Point mutations in a nanobody against Cupin

Target, Cupin: MNALTKQFRESIQKVEAGMKEMIAKGEIEDTLPDCTVKHYFTPIDEKYGCCTYAREMTIPKGTLIIGKIHRHEHLNIISKGKVSVSTEFGTKYLEAPCTFISEVGLKRAVIAVEDTIWTTIHLTKGNCEADLADIEEEVIAPSYEALTNNLIEGELL

Starting nanobody, numbered sequentially: QVQLVESGGGLVQAGGSLRLSCAASGYTSSIIQMGWYRQAPGKERELVAGIIVPFGSTYYADSVKGRFTISRDNAKNTVYLQMNSLKPEDTAVYYCAALVLTRRGKEYWGQGTQVTVSS

Modelled complex:
């Protein structure tokens, strides 16, 4: 892992922890409750044993979101708005409409420059809102280390 | 609580260069993003360049990539926009903006500085 990647991963985790502390102390507002999330599920496909799950998030202008680490590549659609997206590969400015694929293991810092609608699309074994906790465990890695444990030994260490 | 003051605008010939400055004062420790926007007469305000303070990473509008460079002096809370290879289409009022993480990501704007590129 190169020095720039290590530096970014340390910085984004510090920003996330710092935001949580500031929110707990009342120094800033937690703006995440102002974001709305809609969930859409197809039926389970009998052949493949999974469904298509879309998570549509509405993000008010000026919101900073520190995203979770995803275990799998997934589709992203920005259908409205403008965002800056910072990852270990740098910062991109994305304007709707755009569609792209996220790489495995990225943690993203997202700043909504305008009111934004961002949809992620996944293959999941759960297919209803009662399954969301299981879906999160399936799709989200709790840490960079947990992601490494799911890969062939010796490729990312 | 944050004041932004732009400077460095002016009249320049096509192909020339200018350097804009934006000095931030007040409660600057909570600034997480600074950027430059521009507005030409009859047009909407558009992004030019931005910098993400905690990461130091930069981003640019496609129309200015390779010609403009944003940078920041942390000690002075100042961002710069180096504008090279200027074109008449770059003529606009240039605004500095900062996003401050105090509440709902409050946004602050400078007064603007005029850049005019003659052919």
């Amino acid at each position: 892992m190169n020095a720039l990647t290590k530096q970014f991963r340390e910085s984004i985790q510090k920003v996330e922890a710092g935001m949580k502390e500031m929110i707990a102390k009342g120094e800033i507002e937690d703006t995440l409750p102002d974001c709305t999330v809609k969930h859409y599920f197809t039926p389970i496909d009998e052949k493949y044993g999974c469904c298509t799950y879309a998570r549509e998030m509405t993000i008010p202008k000026g919101t900073l979101i520190i995203g979770k680490i995803h275990r799998h590549e997934h589709l992203n659609i920005i259908s409205k708005g403008k965002v800056s997206v910072s990852t270990e590969f740098g910062t991109k400015y994305l304007e709707a409409p755009c569609t792209f694929i996220s790489e495995v293991g990225l943690k993203r810092a997202v700043i909504a420059v305008e009111d934004t609608i961002w949809t992620t699309i996944h293959l999941t074994k759960g297919n209803c809102e009662a399954d969301l906790a299981d879906i999160e465990e399936e799709v989200i890695a709790p840490s960079y280390e947990a992601l490494t444990n799911n890969l062939i030994e010796g490729e990312l260490l | 609580q944050v004041q932004l003051v732009e400077s460095g605008g002016g009249l320049v010939q096509a192909g020339g260069s200018l350097r804009l400055s934006c000095a931030a004062s007040g409660y600057t420790s909570s600034i997480i993003q600074m950027g430059w926007y521009r507005q030409a007469p009859g047009k909407e305000r558009e992004l030019v360049a931005g910098i993400i303070v905690p990461f130091g990473s930069t981003y640019y509008a496609d129309s200015v990539k390779g010609r403009f460079t944003i940078s920041r002096d942390n000690a002075k809370n100042t961002v710069y926009l180096q504008m090279n290879s200027l074109k008449p289409e770059d003529t606009a009022v240039y605004y500095c903006a900062a996003l401050v993480l105090t509440r709902r990501g409050k946004e602050y704007w400078g007064q603007g500085t005029q850049v005019t590129v003659s052919s």

All structures and binding effects described here came from computation, with nothing measured at the bench.

Step 1. The framework mutation Y59→W was predicted to diminish binding sharply. The original tyrosine lay against S84, T91 and Y93 on the target's strands, whereas the tryptophan variant could not be placed reliably on Cupin. The larger double ring may have been too bulky for that surface.

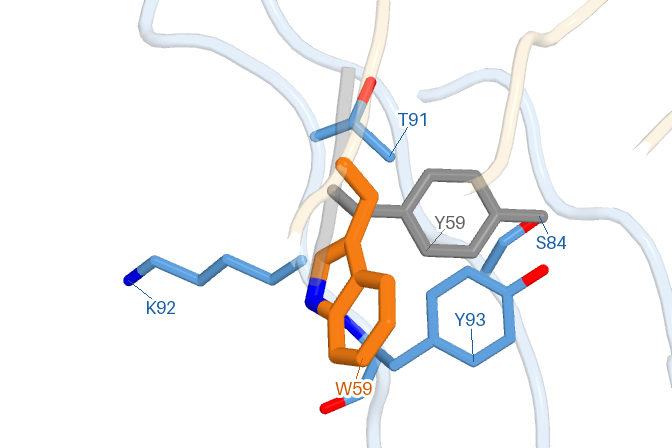
Y59→W beside target S84, T91, K92 and Y93, with the old side chain gray, the new one orange and target residues blue. Each close-up shows one of several predicted models, with close polar atoms joined by dashes; some don't hold up in repeat predictions, and the text doesn't count them.

Step 2. L101→F, in CDR3, came out far behind the starting design in the prediction. Leucine had made hydrophobic contacts with target I28 and L64, and no dependable binding mode emerged with phenylalanine. Both side chains are nonpolar, so size or shape was the likelier problem.

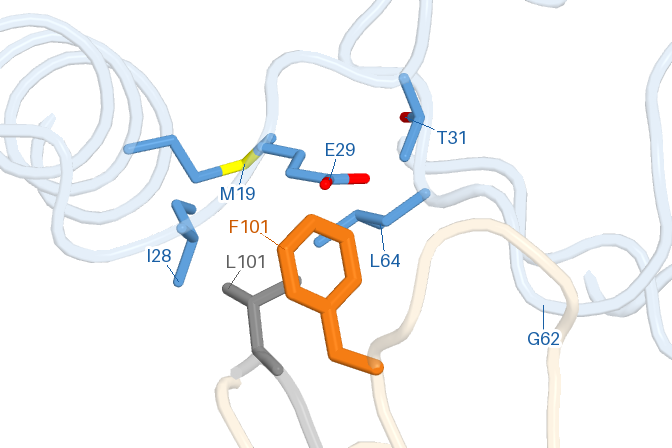
L101→F with target M19, I28, G62 and L64.

Step 3. F55→D, in CDR2, was expected to hurt badly. The phenylalanine sat between a target helix (F8, S11, I12 and V15) and the strand residues S86 and A109. Aspartate left the complex without a trustworthy structure, probably because a short, charged side chain could neither fill this largely nonpolar pocket nor cheaply shed its water.

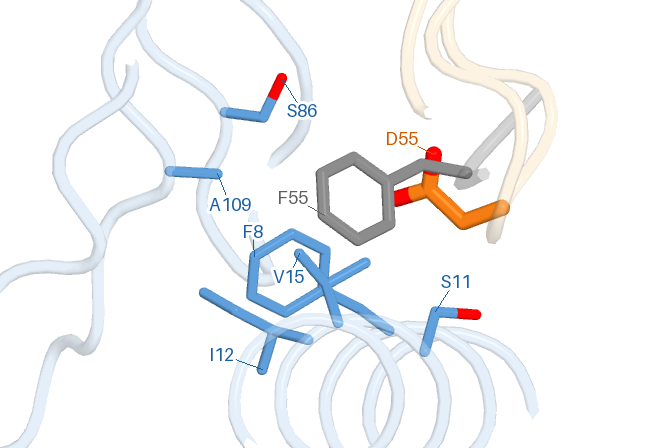
F55→D among target F8, S11, I12, V15, S86 and A109.

Step 4. With I52→L in CDR2, the design fell far behind in the prediction. Isoleucine had rested against target T91, and the leucine variant had no clear docking position. The two residues are isomers, which suggested that the location of the side-chain branch mattered here.

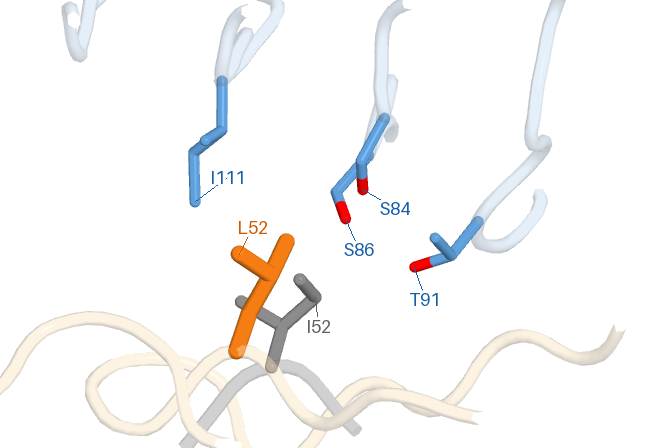
I52→L near target S84, S86, T91 and I111.

Step 5. The CDR2 mutation F55→V was predicted to diminish binding greatly. Where phenylalanine had reached from the target's F8 and V15 across to S86 and A109, valine gave no convincing complex. Being hydrophobic was apparently insufficient without the reach and broad face of the ring.

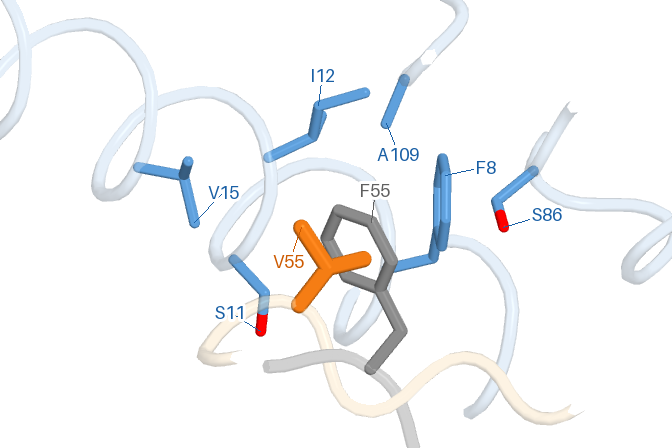
F55→V with target F8, S11, I12, V15, S86 and A109 around it.

Step 6. I52→V, in CDR2, was predicted to boost binding, and this design became the running best. Valine touched target T91 just as isoleucine had, so the contacts did not explain the gain. One reading consistent with step 4 was that the site preferred a compact side chain branched at the beta carbon, a feature that valine keeps and leucine lacks.

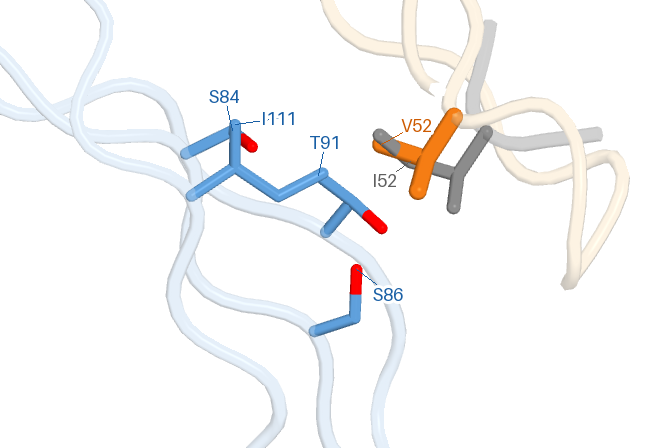
I52→V alongside target S84, S86, T91 and I111.

Step 7. Together, I32→M in CDR1 and L101→F in CDR3 came out far behind the running best in the prediction. Binder position 32 traded target I111 for L64, while position 101 kept I28 and also reached L64. Losing I111 or crowding around L64 could have been costly, but this pair alone did not separate the two mutations.

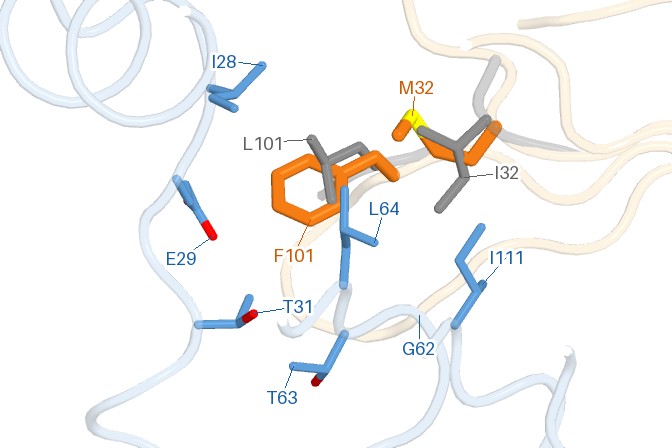
I32→M and L101→F with target I28, G62, L64 and I111.

Step 8. T102→D, in CDR3, was expected to make little difference and was not kept. Threonine had only grazed target T31 and G62, and aspartate was similarly peripheral near E27, I28 and E29. Binder R103 gained a hydrogen bond to the backbone of target G26, and binder R104 a salt bridge to E29. Meanwhile, binder R103 and E107 lost their packing against target E29 and K61, respectively, so the changes may have cancelled.

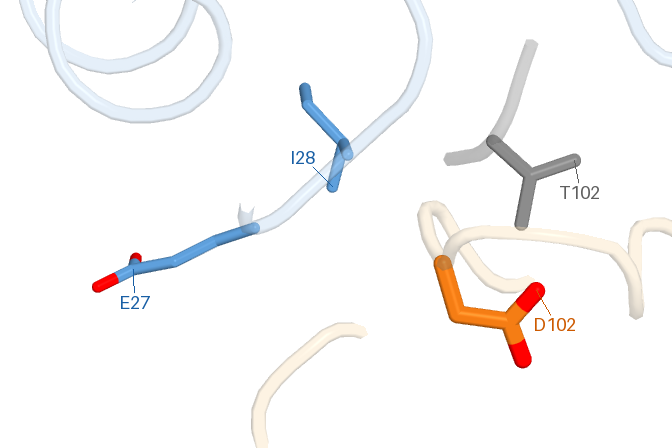
T102→D near target E27 and I28, with the old binder laid onto the new pose.

Step 9. The CDR3 pair G105→R and E107→D came out level in the prediction and was left out. Glycine's backbone hydrogen bond to the backbone of target K61 disappeared, and arginine found no lasting partner. Aspartate preserved glutamate's packing and salt bridge with K61. Binder L99 also picked up K61 while L101 let go of target I28, another apparently even trade.

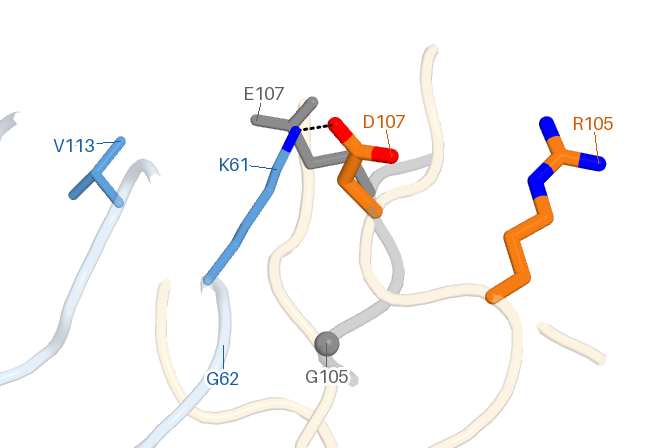
G105→R and E107→D beside target K61, G62 and V113.

Step 10. R104→E with G105→E, both in CDR3, was expected to hurt severely. Arginine had only brushed target K61 and G62, while glycine had supplied the backbone hydrogen bond to K61. The variant's position on Cupin was uncertain. Added negative charge near target E114 and D115, or the loss of glycine's flexibility, might have contributed, although glycine had been replaceable in step 9.

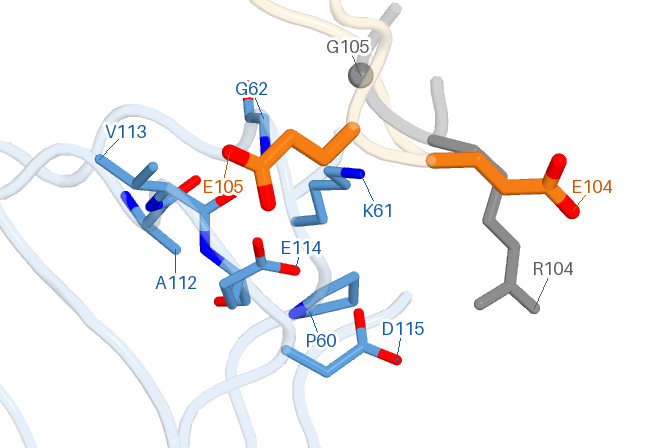
R104→E and G105→E laid onto the earlier design's pose, near target K61, G62, E114 and D115.

Step 11. L101→F alone, now in the design carrying V52, was predicted to diminish binding. Leucine touched target I28, and the ring reached M22 and L64 as well, but broader contact evidently did not mean a better fit. The penalty was milder than in step 7, suggesting that I32→M had added harm there.

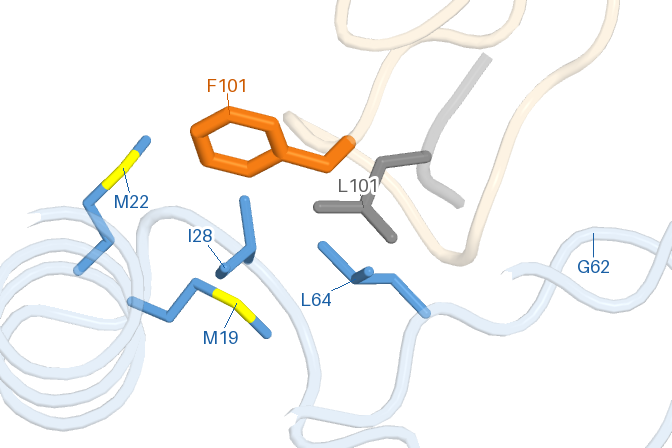
L101→F among target M19, M22, I28, G62 and L64.

Step 12. The CDR3 charge reversal R104→D left predicted binding essentially unchanged and was not carried forward. Arginine had skimmed target K61 and G62, aspartate made no stable contact, and binder L99 shifted from target G62 to V113. Since an acid was tolerated here, negative charge at position 104 alone seemed unlikely to account for step 10.

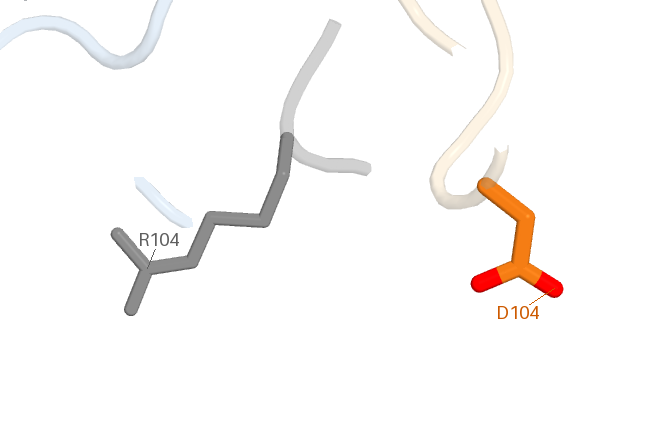
R104→D with the old binder laid onto the new pose and no target residue close enough to draw.

Step 13. Combining G56→D in CDR2 with R103→H in CDR3 was expected to help, and both entered the running best. Position 56 had no consistent target contact before or after. Histidine kept arginine's packing against target E29 but gave up its salt bridges to E29 and D34, while binder R104 gained a bridge to D34. The neighboring arginine may have taken over at this acidic patch, though neither mutation could be credited separately.

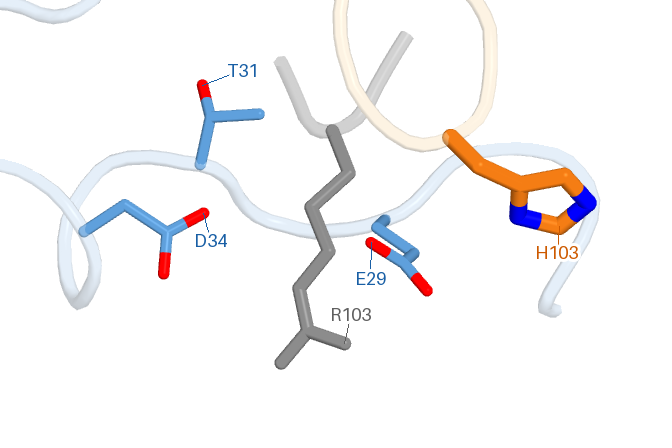
R103→H next to target E29, T31 and D34.

Step 14. F55→Y in CDR2 plus Y59→F in the framework was predicted to diminish binding steeply. Both rings kept their target neighbors, so the contacts offered no explanation. The pair added a hydroxyl to the largely nonpolar pocket by target F8 and I12, and removed one near the polar groups of S84, T91 and Y93. Either change, or both, could have been responsible.

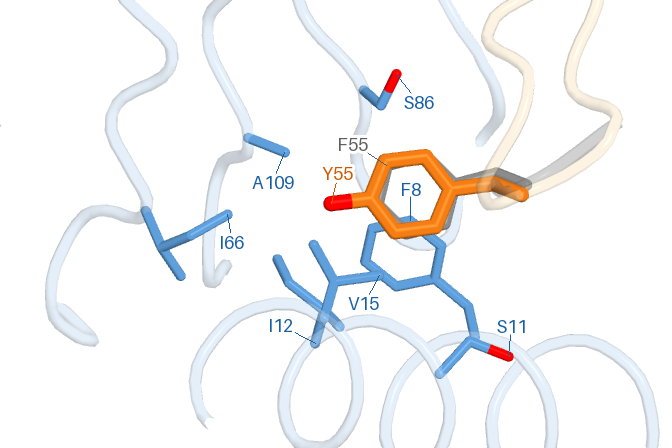
F55→Y amid target F8, I12, V15, I66, S86 and A109.

Step 15. R104→K, in CDR3, was expected to be neutral, and arginine stayed. Its salt bridges to target E29 and D34 gave way to a faint contact between lysine and E29. Exposed ion pairs compete with water and often contribute little, which would fit the tolerance for aspartate in step 12.

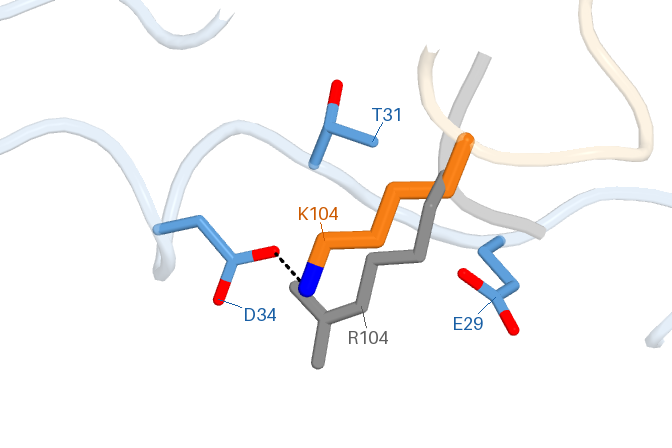
R104→K by target E29, T31 and D34.

Step 16. Y59→L in the framework and L101→W in CDR3 together landed far behind in the prediction. Tyrosine had covered target S84, T91 and Y93, and the original leucine had met I28 and L64, but the variant yielded no reliable arrangement. Losing the flat ring at 59 and adding bulk at 101 were both plausible causes.

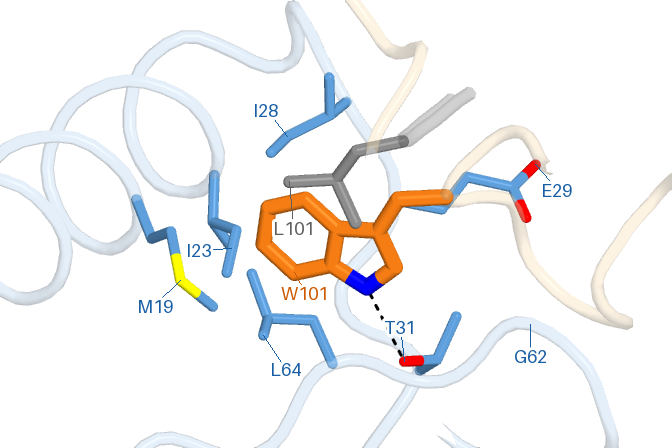
L101→W with target M19, I23, I28 and L64.

Step 17. F55→V in CDR2, paired with the CDR3 reversion H103→R, was expected to hurt greatly. Valine held on to target F8 and I12 but lost S11, V15, S86 and A109. Arginine replaced histidine's packing on target E29 with a salt bridge, and binder L101 lost target L64. The underfilled pocket was the likelier culprit, given the effect of F55→V alone in step 5.

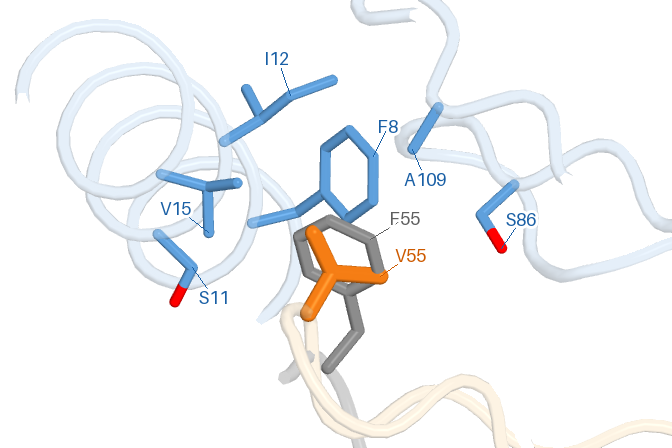
F55→V shown with target F8, S11, I12, V15, S86 and A109.

Step 18. E107→Y, in CDR3, came out ahead in the prediction and was kept. Glutamate had lain against target K61 and formed a salt bridge with it. Tyrosine gave up the charge pair but covered K61, G62 and V113, and binder L99 gained contact with target I111. A ring spread over this loop surface was probably worth more than the salt bridge.

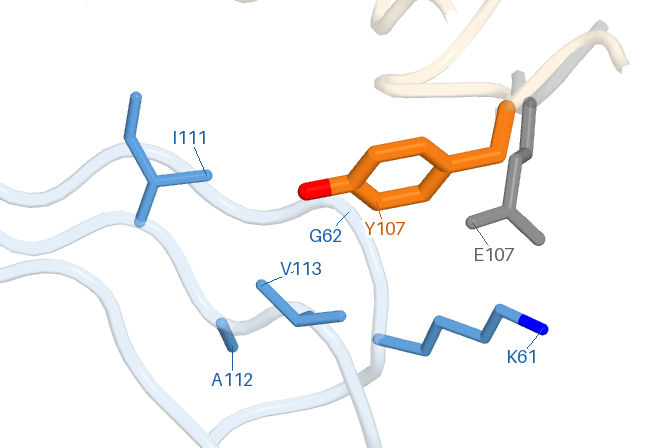
E107→Y near target K61, G62, I111, A112 and V113.

The best design overall carried I52→V, G56→D, R103→H and E107→Y. It came out far ahead of the start in the prediction, with a confidently modelled interface.

Final nanobody: QVQLVESGGGLVQAGGSLRLSCAASGYTSSIIQMGWYRQAPGKERELVAGIVVPFDSTYYADSVKGRFTISRDNAKNTVYLQMNSLKPEDTAVYYCAALVLTHRGKYYWGQGTQVTVSS

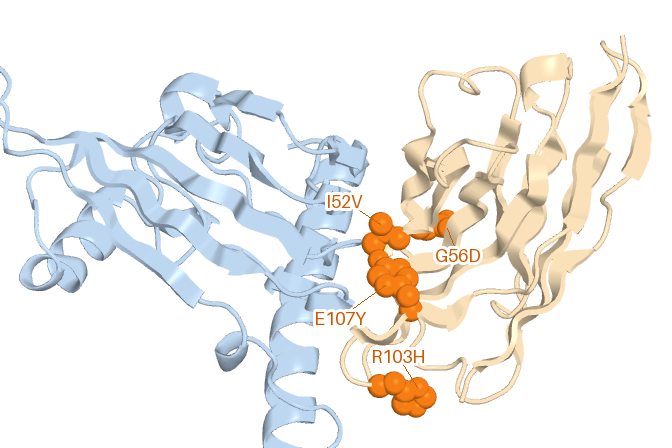
The whole final complex, with Cupin pale blue, the nanobody pale orange and the side chains that differ from the start as orange spheres.

For a Cupin binder, the predictions favored closely fitted hydrophobic and aromatic side chains. Binder position 55 did best as phenylalanine, filling the pocket between the target's F8–V15 helical stretch and S86 and A109. Position 59 did best as tyrosine, lying over target S84, T91 and Y93. Valine was preferred at 52, leucine at 101 against target I28 and L64, and tyrosine at 107 across target K61, G62 and V113. D56 and H103 were favored as a pair.

Around those positions, the final model had hydrogen bonds from binder Q33 to target S84 and from binder S57 to target T91. Binder I32 and L99 both met target I111, binder L47 met Y93, and binder P54 met V15. Of these supporting residues only I32 was varied, so the preferences of the others remained open.

The predictions argued against small or charged residues at 55, tryptophan at 59, leucine at 52 and aromatic bulk at 101. They also disfavored moving the ring hydroxyl from 59 to 55 and placing glutamates at both 104 and 105. Single substitutions at 102 or 104 made little difference even when salt bridges came or went, so side-chain shape at the packed positions was a better guide to predicted binding than charge pairing at the edge.